# An antibody Fv against holo-[acyl-carrier-protein] synthase

The target was holo-[acyl-carrier-protein] synthase from the Patescibacteria group.

Target sequence: MNKLKGVGIDIVDVSRFEKFNSKISDPFLKKVFFEKELGYCFSFKNPAPHLAGTFSAKEAVSKALGVKLFPFSEIEIRHGKDGEPVAFHKGKKISVNISITHTDTVAAAIAVA

Starting heavy and light chains, each numbered sequentially: VH: EVQLQESGPSLVKPSQTLSLTCSVTGDSIEDGEWSWIRKFPGNKLEYMGYIYDDDDTYYHPSLKSRISITRDTSKNQHYLQLSSVTTEDTATYYCANLEDFYWGEGTLVTVSA VL: DIVLTQSPATLSVTPGDSVSLSCRASQSGFFQIHWYQQKSHESPRLLIKYAYFRSSGIPSRFSGSGSGTDFTLSINSVETEDFGMYFCQQTGQIPTTFGGGTKLEIK

All structures and effects on binding were computed, not measured.

## The antibody loops and the target's helical face

Round 1 tried light p.Phe31Tyr, which was expected to make little difference. Both the old ring and its hydroxylated replacement only grazed the target's Ser43, so the added hydroxyl probably had little to engage. The starting sequence remained the working design.

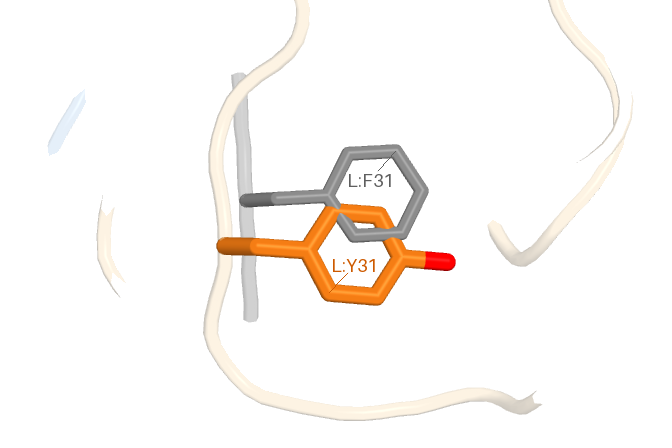
Light p.Phe31Tyr, with no target residue near enough to draw; close-ups show old side chains in gray, new ones in orange and target residues in blue. Throughout, dashed lines are the polar contacts of just the one model drawn; the description keeps to bonds found in a majority of the models.

Round 2 combined heavy p.Glu33Asp, heavy p.Tyr52Trp and light p.Tyr50Asp. By the model, this variant was far less likely to bind, and it was dropped. Heavy Glu33 had formed a salt bridge with the target's Lys81, heavy Tyr52 had rested against that lysine, and light Tyr50 had covered the target's Glu35, Lys36 and Gly39. The variant could not be placed reliably, and no single swap could be blamed.

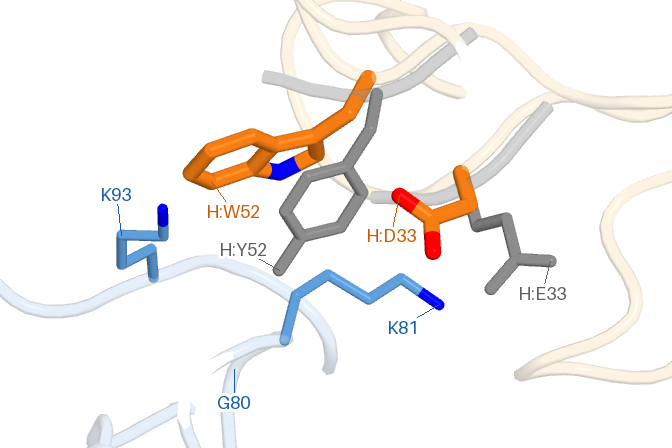
Heavy p.Tyr52Trp and p.Glu33Asp, laid onto the earlier pose, near target Gly80, Lys81 and Lys93.

In round 3, light p.Tyr52Glu was expected to help, and it entered the working design. Like the tyrosine, the glutamate lay against the target's Ile24, but it also hydrogen-bonded to Ser25 in the same loop. Its carbon stem and polar tip seemed to suit these neighbours. Elsewhere, light Phe30 gained contact with the target's Tyr40, while heavy Asp53 lost a salt bridge to the target's Lys93.

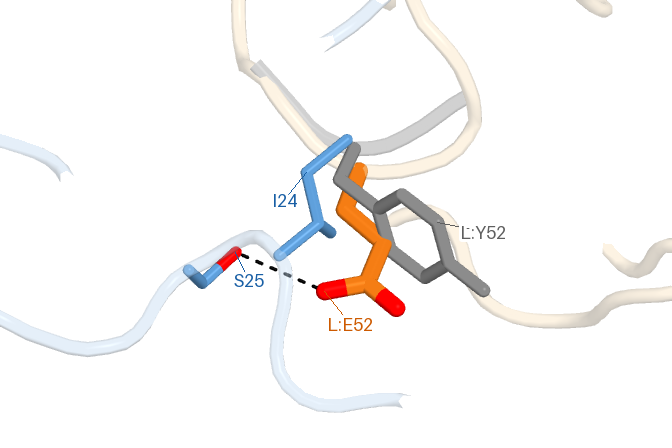
Light p.Tyr52Glu beside target Ile24 and Ser25.

Round 4 brought together heavy p.Asp31Asn, heavy p.Glu99Asp and light p.Phe30Arg. The result was more likely to bind, by the model, and all three were kept. Heavy position 31 had no stable target contact before or after. Heavy position 99 went from a backbone hydrogen bond with the target's Lys36 to a glancing touch. Light Arg30 retained the phenylalanine's contacts with the target's Ser43 and Phe44 but lost Tyr40. These contacts did not explain the gain, and no swap could be credited alone.

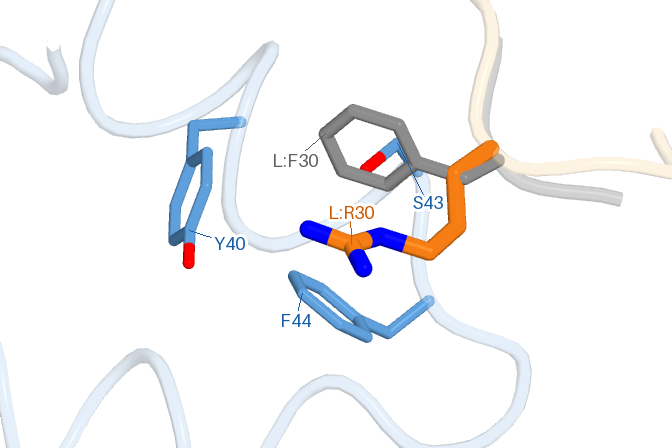
Light p.Phe30Arg with target Tyr40, Ser43 and Phe44.

## The CDR3 loops

Heavy p.Asp100Gln, in round 5, was expected to hurt and was not kept. The aspartate in CDR-H3 had formed a salt bridge with the target's Lys36, whereas neutral glutamine found no lasting partner. Neighbouring heavy Asp99 picked up a salt bridge and a backbone hydrogen bond with that lysine, but this apparently did not compensate.

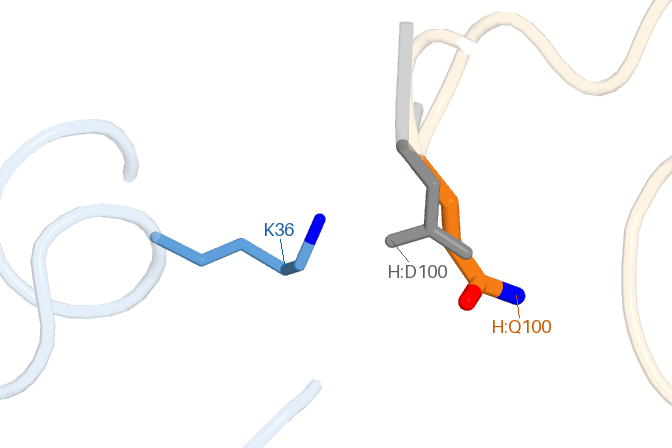
Heavy p.Asp100Gln near target Lys36.

Round 6 tested light p.Gly92Gln, which made binding far more likely, by the model, and joined the working design. Glycine had made no consistent contact from CDR-L3, while glutamine reached across to hydrogen-bond with the backbone of the target's Ser43.

CDR-L1 also settled differently. Light Phe31 now lay against the target's Ser22 and Ile24, and light Arg30 traded the target's Phe44 for Lys45. The benefit plausibly came from both the new bond and this closer fit.

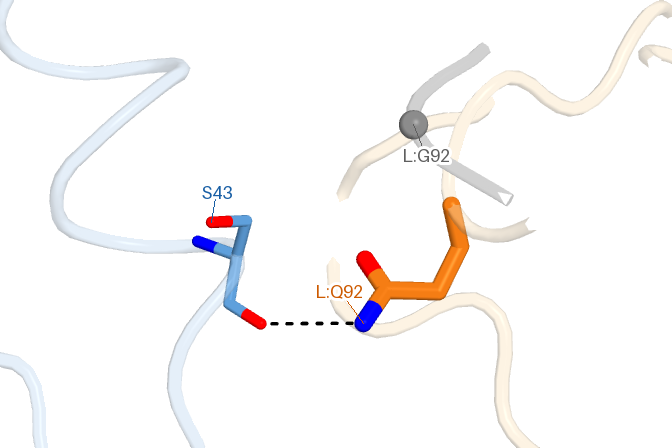
Light p.Gly92Gln and target Ser43, with the old binder laid onto the new pose.

With heavy p.Asp100Leu in round 7, the design became less likely to bind, by the model, so aspartate stayed. Leucine gave up the salt bridge to the target's Lys36 and merely brushed Arg78. Since polar and hydrophobic neutral replacements both fared worse, the negative charge seemed to be what mattered.

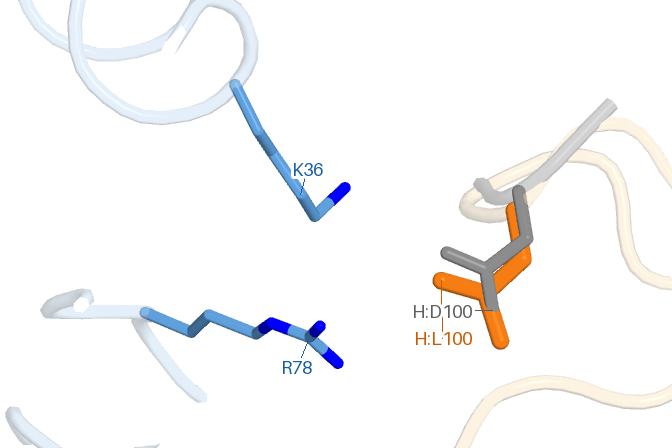
Heavy p.Asp100Leu with target Lys36 and Arg78.

## The CDR1 and CDR2 loops and nearby framework

Round 8 made heavy p.Tyr50Asp, light p.Arg30Ile and light p.Lys49Glu. Together they were expected to hurt badly and were discarded. The original residues had contacted, respectively, the target's Lys81, its Ser43 and Lys45, and its Glu35, the last through a salt bridge from the framework. No dependable pose emerged. Reversing the charge opposite Glu35 could have caused repulsion, but that swap was never tested alone.

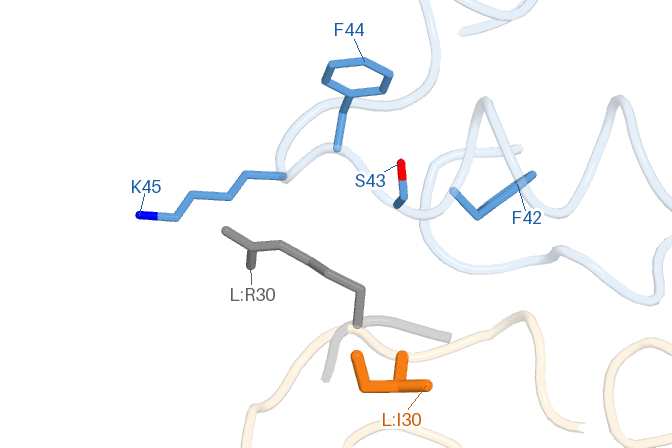
Light p.Arg30Ile near target Phe42, Ser43, Phe44 and Lys45.

Round 9 changed CDR-L2 with light p.Tyr50Gly, p.Glu52Ala and p.Phe53Leu. The model rated this variant far less likely to bind, and it was set aside. Light Tyr50 and Phe53 had together spanned the target from its Ile24 loop to the helix carrying Glu35 and Gly39, while light Glu52 had bonded to the target's Ser25. The variant had no trustworthy pose. Shrinking all three probably removed too much contact surface, though their shares could not be separated.

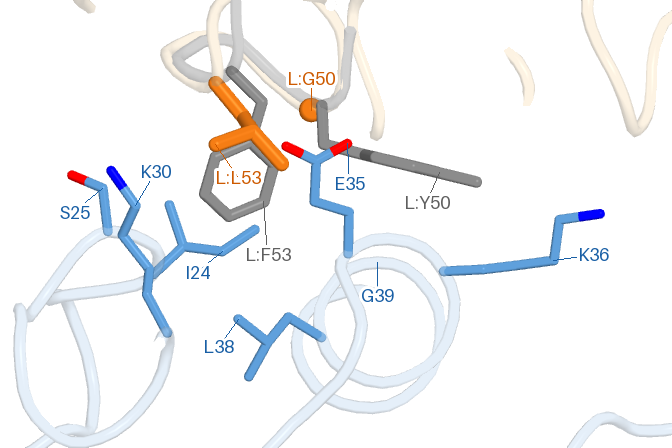
Light p.Phe53Leu and p.Tyr50Gly, laid onto the earlier pose, with target Ile24, Ser25, Lys30, Glu35, Lys36, Leu38 and Gly39.

In round 10, light p.Phe31Leu was expected to hurt greatly and was rejected. The ring had by then nestled against the target's Ser22, Ile24 and Phe42, but leucine only skimmed Ser43. Light Gln92 also lost its hydrogen bond, light Gln32 left the target's Ser43, and light Arg30 slipped from the target's Lys45 to Phe44. Hydrophobicity alone seemed insufficient, and the broad ring may have held the neighbouring contacts in place.

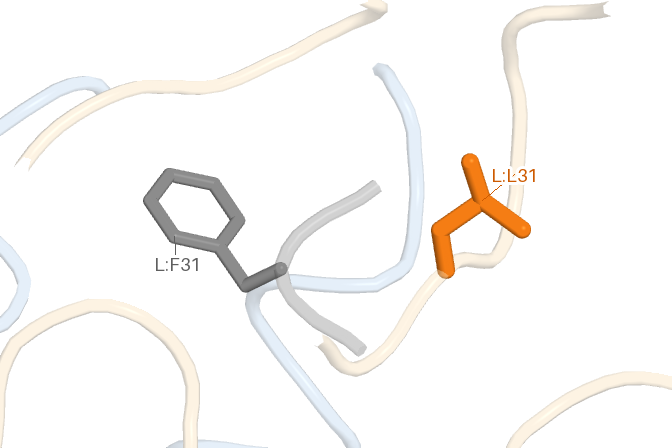
Light p.Phe31Leu, with the old binder laid onto the new pose and no target residue near enough to draw.

Light p.Tyr50His followed in round 11 and left the design less likely to bind, by the model, so it was not adopted. Histidine still touched the target's Gly39 but no longer reached Glu35 or Lys36. Glycine leaves a helix surface exposed, and the smaller, more polar ring may have covered that patch less well.

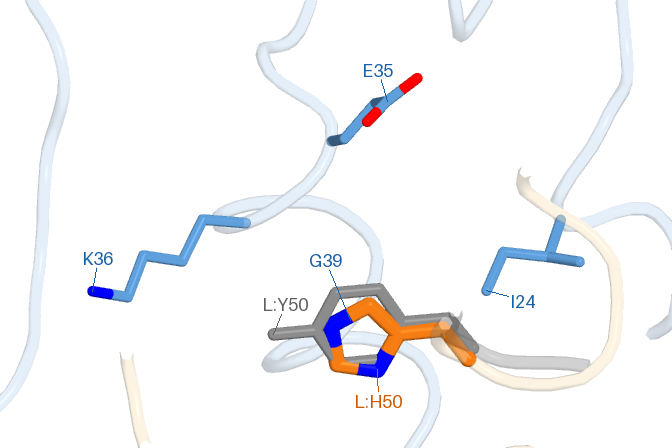
Light p.Tyr50His with target Ile24, Glu35, Lys36 and Gly39.

Round 12 tried heavy p.Tyr50Leu, which was expected neither to help nor to hurt, and the working design stood. The tyrosine's contact with the target's Lys81 disappeared, and leucine made no steady one of its own. Heavy Asp54 gained a salt bridge to that lysine, perhaps offsetting the loss.

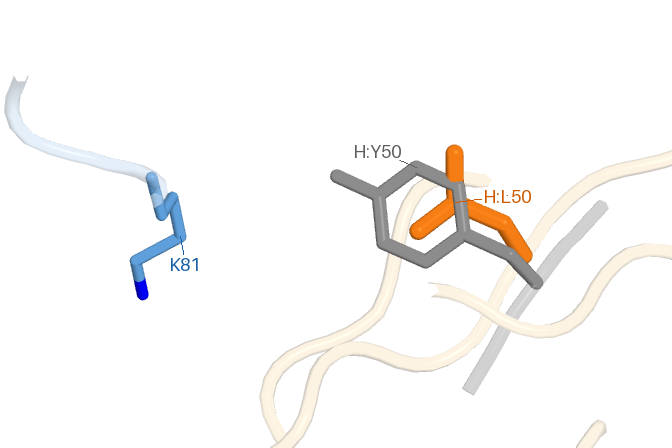
Heavy p.Tyr50Leu near target Lys81.

After light p.Arg30Tyr in round 13, the design was about as likely to bind, by the model, and arginine was retained. Tyrosine preserved the contacts with the target's Ser43 and Lys45 and added Phe44. A large side chain lying along this edge appeared sufficient, with no need for positive charge.

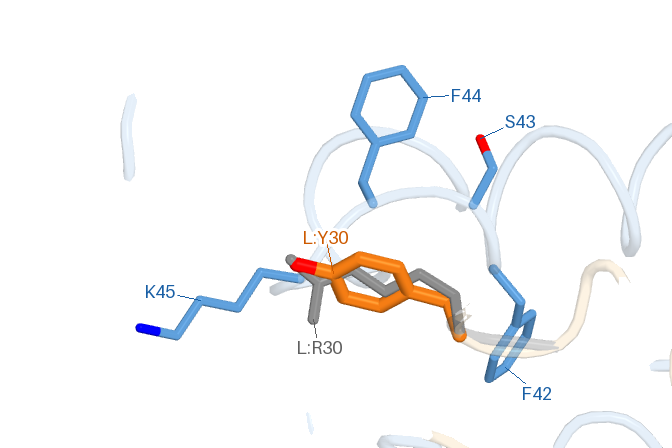
Light p.Arg30Tyr with target Phe42, Ser43, Phe44 and Lys45.

Round 14 introduced light p.Phe31Gly, a swap expected to hurt severely and not carried forward. In place of the ring's fit against the target's Ser22, Ile24 and Phe42, glycine made only faint contact with Ile24, Gly39 and Phe42. The pose shifted, and light Arg30 lost the target's Ser43 and Lys45. As with leucine, removing the ring seemed to unseat the surrounding loop.

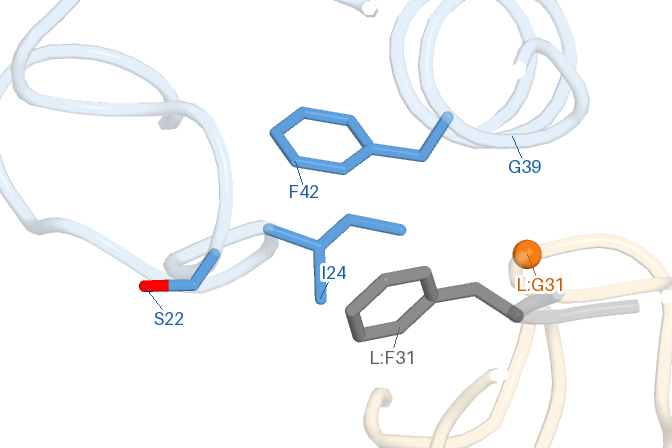
Light p.Phe31Gly with target Ser22, Ile24, Gly39 and Phe42.

For light p.Tyr50Phe in round 15, the model found binding roughly as likely as before, so tyrosine remained. Phenylalanine kept the target's Gly39 but lost Glu35 and Lys36, while light Arg30 gained the target's Phe44. Histidine had lost the same two contacts and fared worse, so those losses alone could not explain its result. A six-membered aromatic ring seemed to matter more than the hydroxyl.

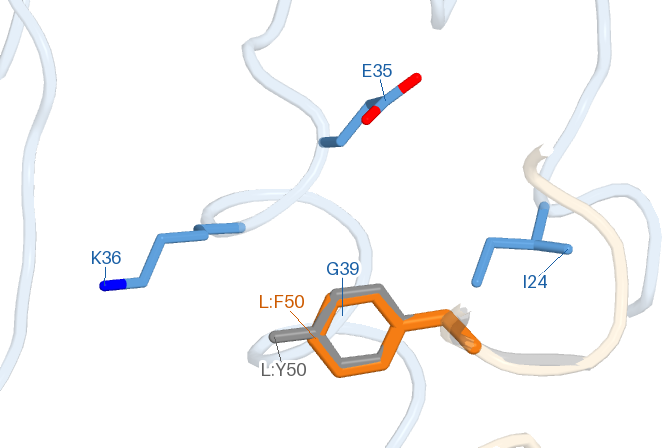
Light p.Tyr50Phe with target Ile24, Glu35, Lys36 and Gly39.

Round 16 tested light p.Phe53Ser, which was expected to hurt and was left out. Phenylalanine had fitted among the target's Ile24, Ser25, Lys30, Glu35 and Leu38, whereas serine offered only a hydrogen bond to Glu35. Light Lys49 and Gln92 gained packing against the target's Glu35 and Ser43, respectively, and light Tyr50 lost the target's Lys36. The new interactions apparently could not replace the ring's broad coverage.

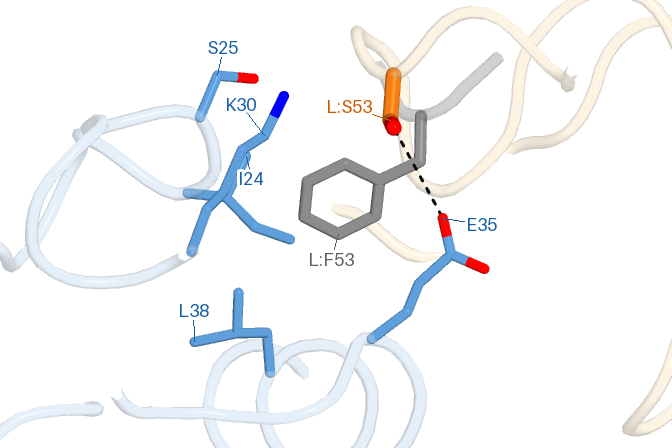
Light p.Phe53Ser among target Ile24, Ser25, Lys30, Glu35 and Leu38.

In round 17, light p.Phe53Val made the design much less likely to bind, by the model, and phenylalanine stayed. Valine scarcely reached the target's Ser25 and Glu35 and lost the ring's other partners. Light Lys49 again leaned on the target's Glu35, and light Tyr50 exchanged the target's Lys36 for Ile24. Valine may have fared worse than serine because it could neither fill the site nor offer a side-chain hydrogen bond.

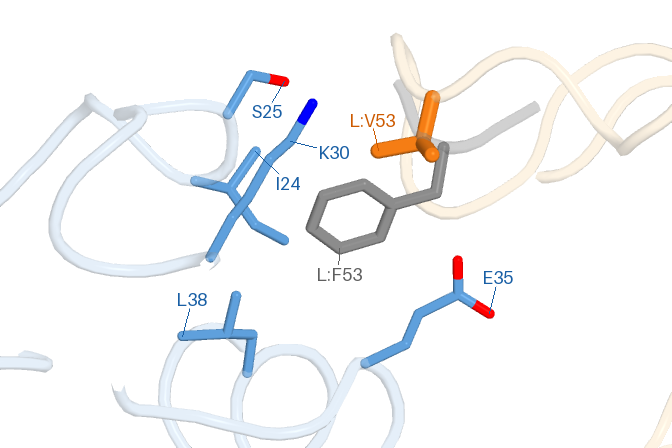
Light p.Phe53Val among target Ile24, Ser25, Lys30, Glu35 and Leu38.

Light p.Gln32Ser, in round 18, was expected to have little effect and was not taken up. Glutamine had hydrogen-bonded to the backbone of the target's Gly39 and rested on Ser43, while the shorter serine only grazed Ser43. Light Arg30 gained a hydrogen bond to that residue's backbone and contact with the target's Phe44, possibly making up the difference.

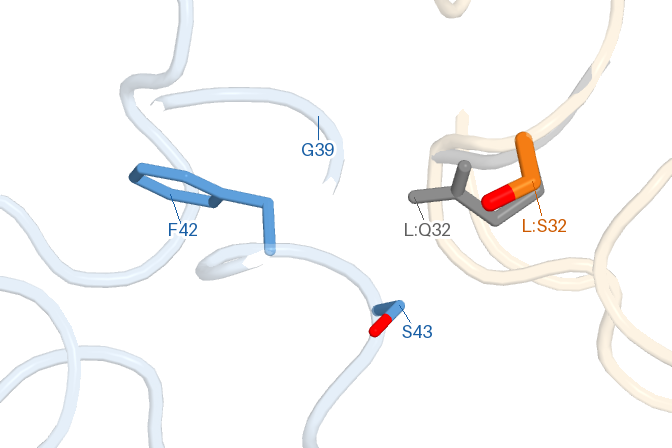
Light p.Gln32Ser with target Gly39, Phe42 and Ser43.

## The interface as a whole

The best design was the one reached in round 6, carrying heavy p.Asp31Asn and p.Glu99Asp with light p.Phe30Arg, p.Tyr52Glu and p.Gly92Gln. By the model, it was far more likely to bind than the starting antibody, and its interface was predicted with confidence.

Final sequences: VH: EVQLQESGPSLVKPSQTLSLTCSVTGDSIENGEWSWIRKFPGNKLEYMGYIYDDDDTYYHPSLKSRISITRDTSKNQHYLQLSSVTTEDTATYYCANLDDFYWGEGTLVTVSA VL: DIVLTQSPATLSVTPGDSVSLSCRASQSGRFQIHWYQQKSHESPRLLIKYAEFRSSGIPSRFSGSGSGTDFTLSINSVETEDFGMYFCQQTQQIPTTFGGGTKLEIK

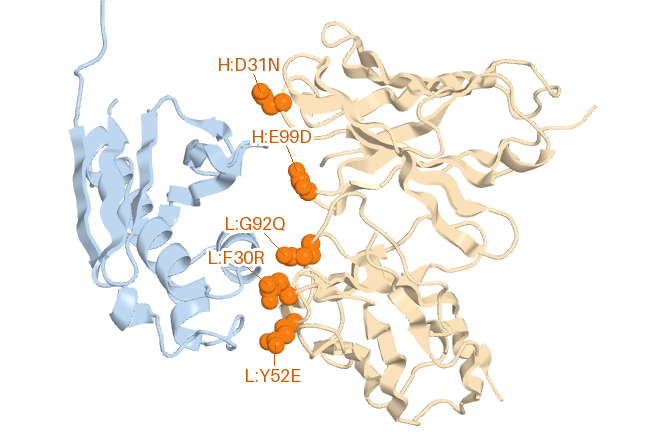
The final complex, with the target in pale blue, the binder in pale orange and side chains that differ from the start as orange spheres.

The predictions favored three aromatic side chains against the target's Glu35 to Ser43 helix and the adjacent Ile24 loop. These were light Phe31 against Ser22, Ile24 and Phe42, light Tyr50 or Phe50 over Gly39, and light Phe53 between Ile24 and Leu38.

Around them, the model favored light Gln92 bonding to the target's Ser43 backbone, light Glu52 bonding to the target's Ser25, and acidic heavy Asp100 facing the target's Lys36. Salt bridges from light Lys49 to the target's Glu35 and from heavy Glu33 to the target's Lys81 also persisted, though neither was tested alone. There was more freedom at light position 30 (arginine or tyrosine), light position 32 (glutamine or serine) and heavy position 50 (tyrosine or leucine).

The predictions argued against smaller, non-aromatic residues at light positions 31 and 53, histidine at light position 50, and loss of the charge at heavy position 100. They also disfavored each combination that changed three contacting residues at once.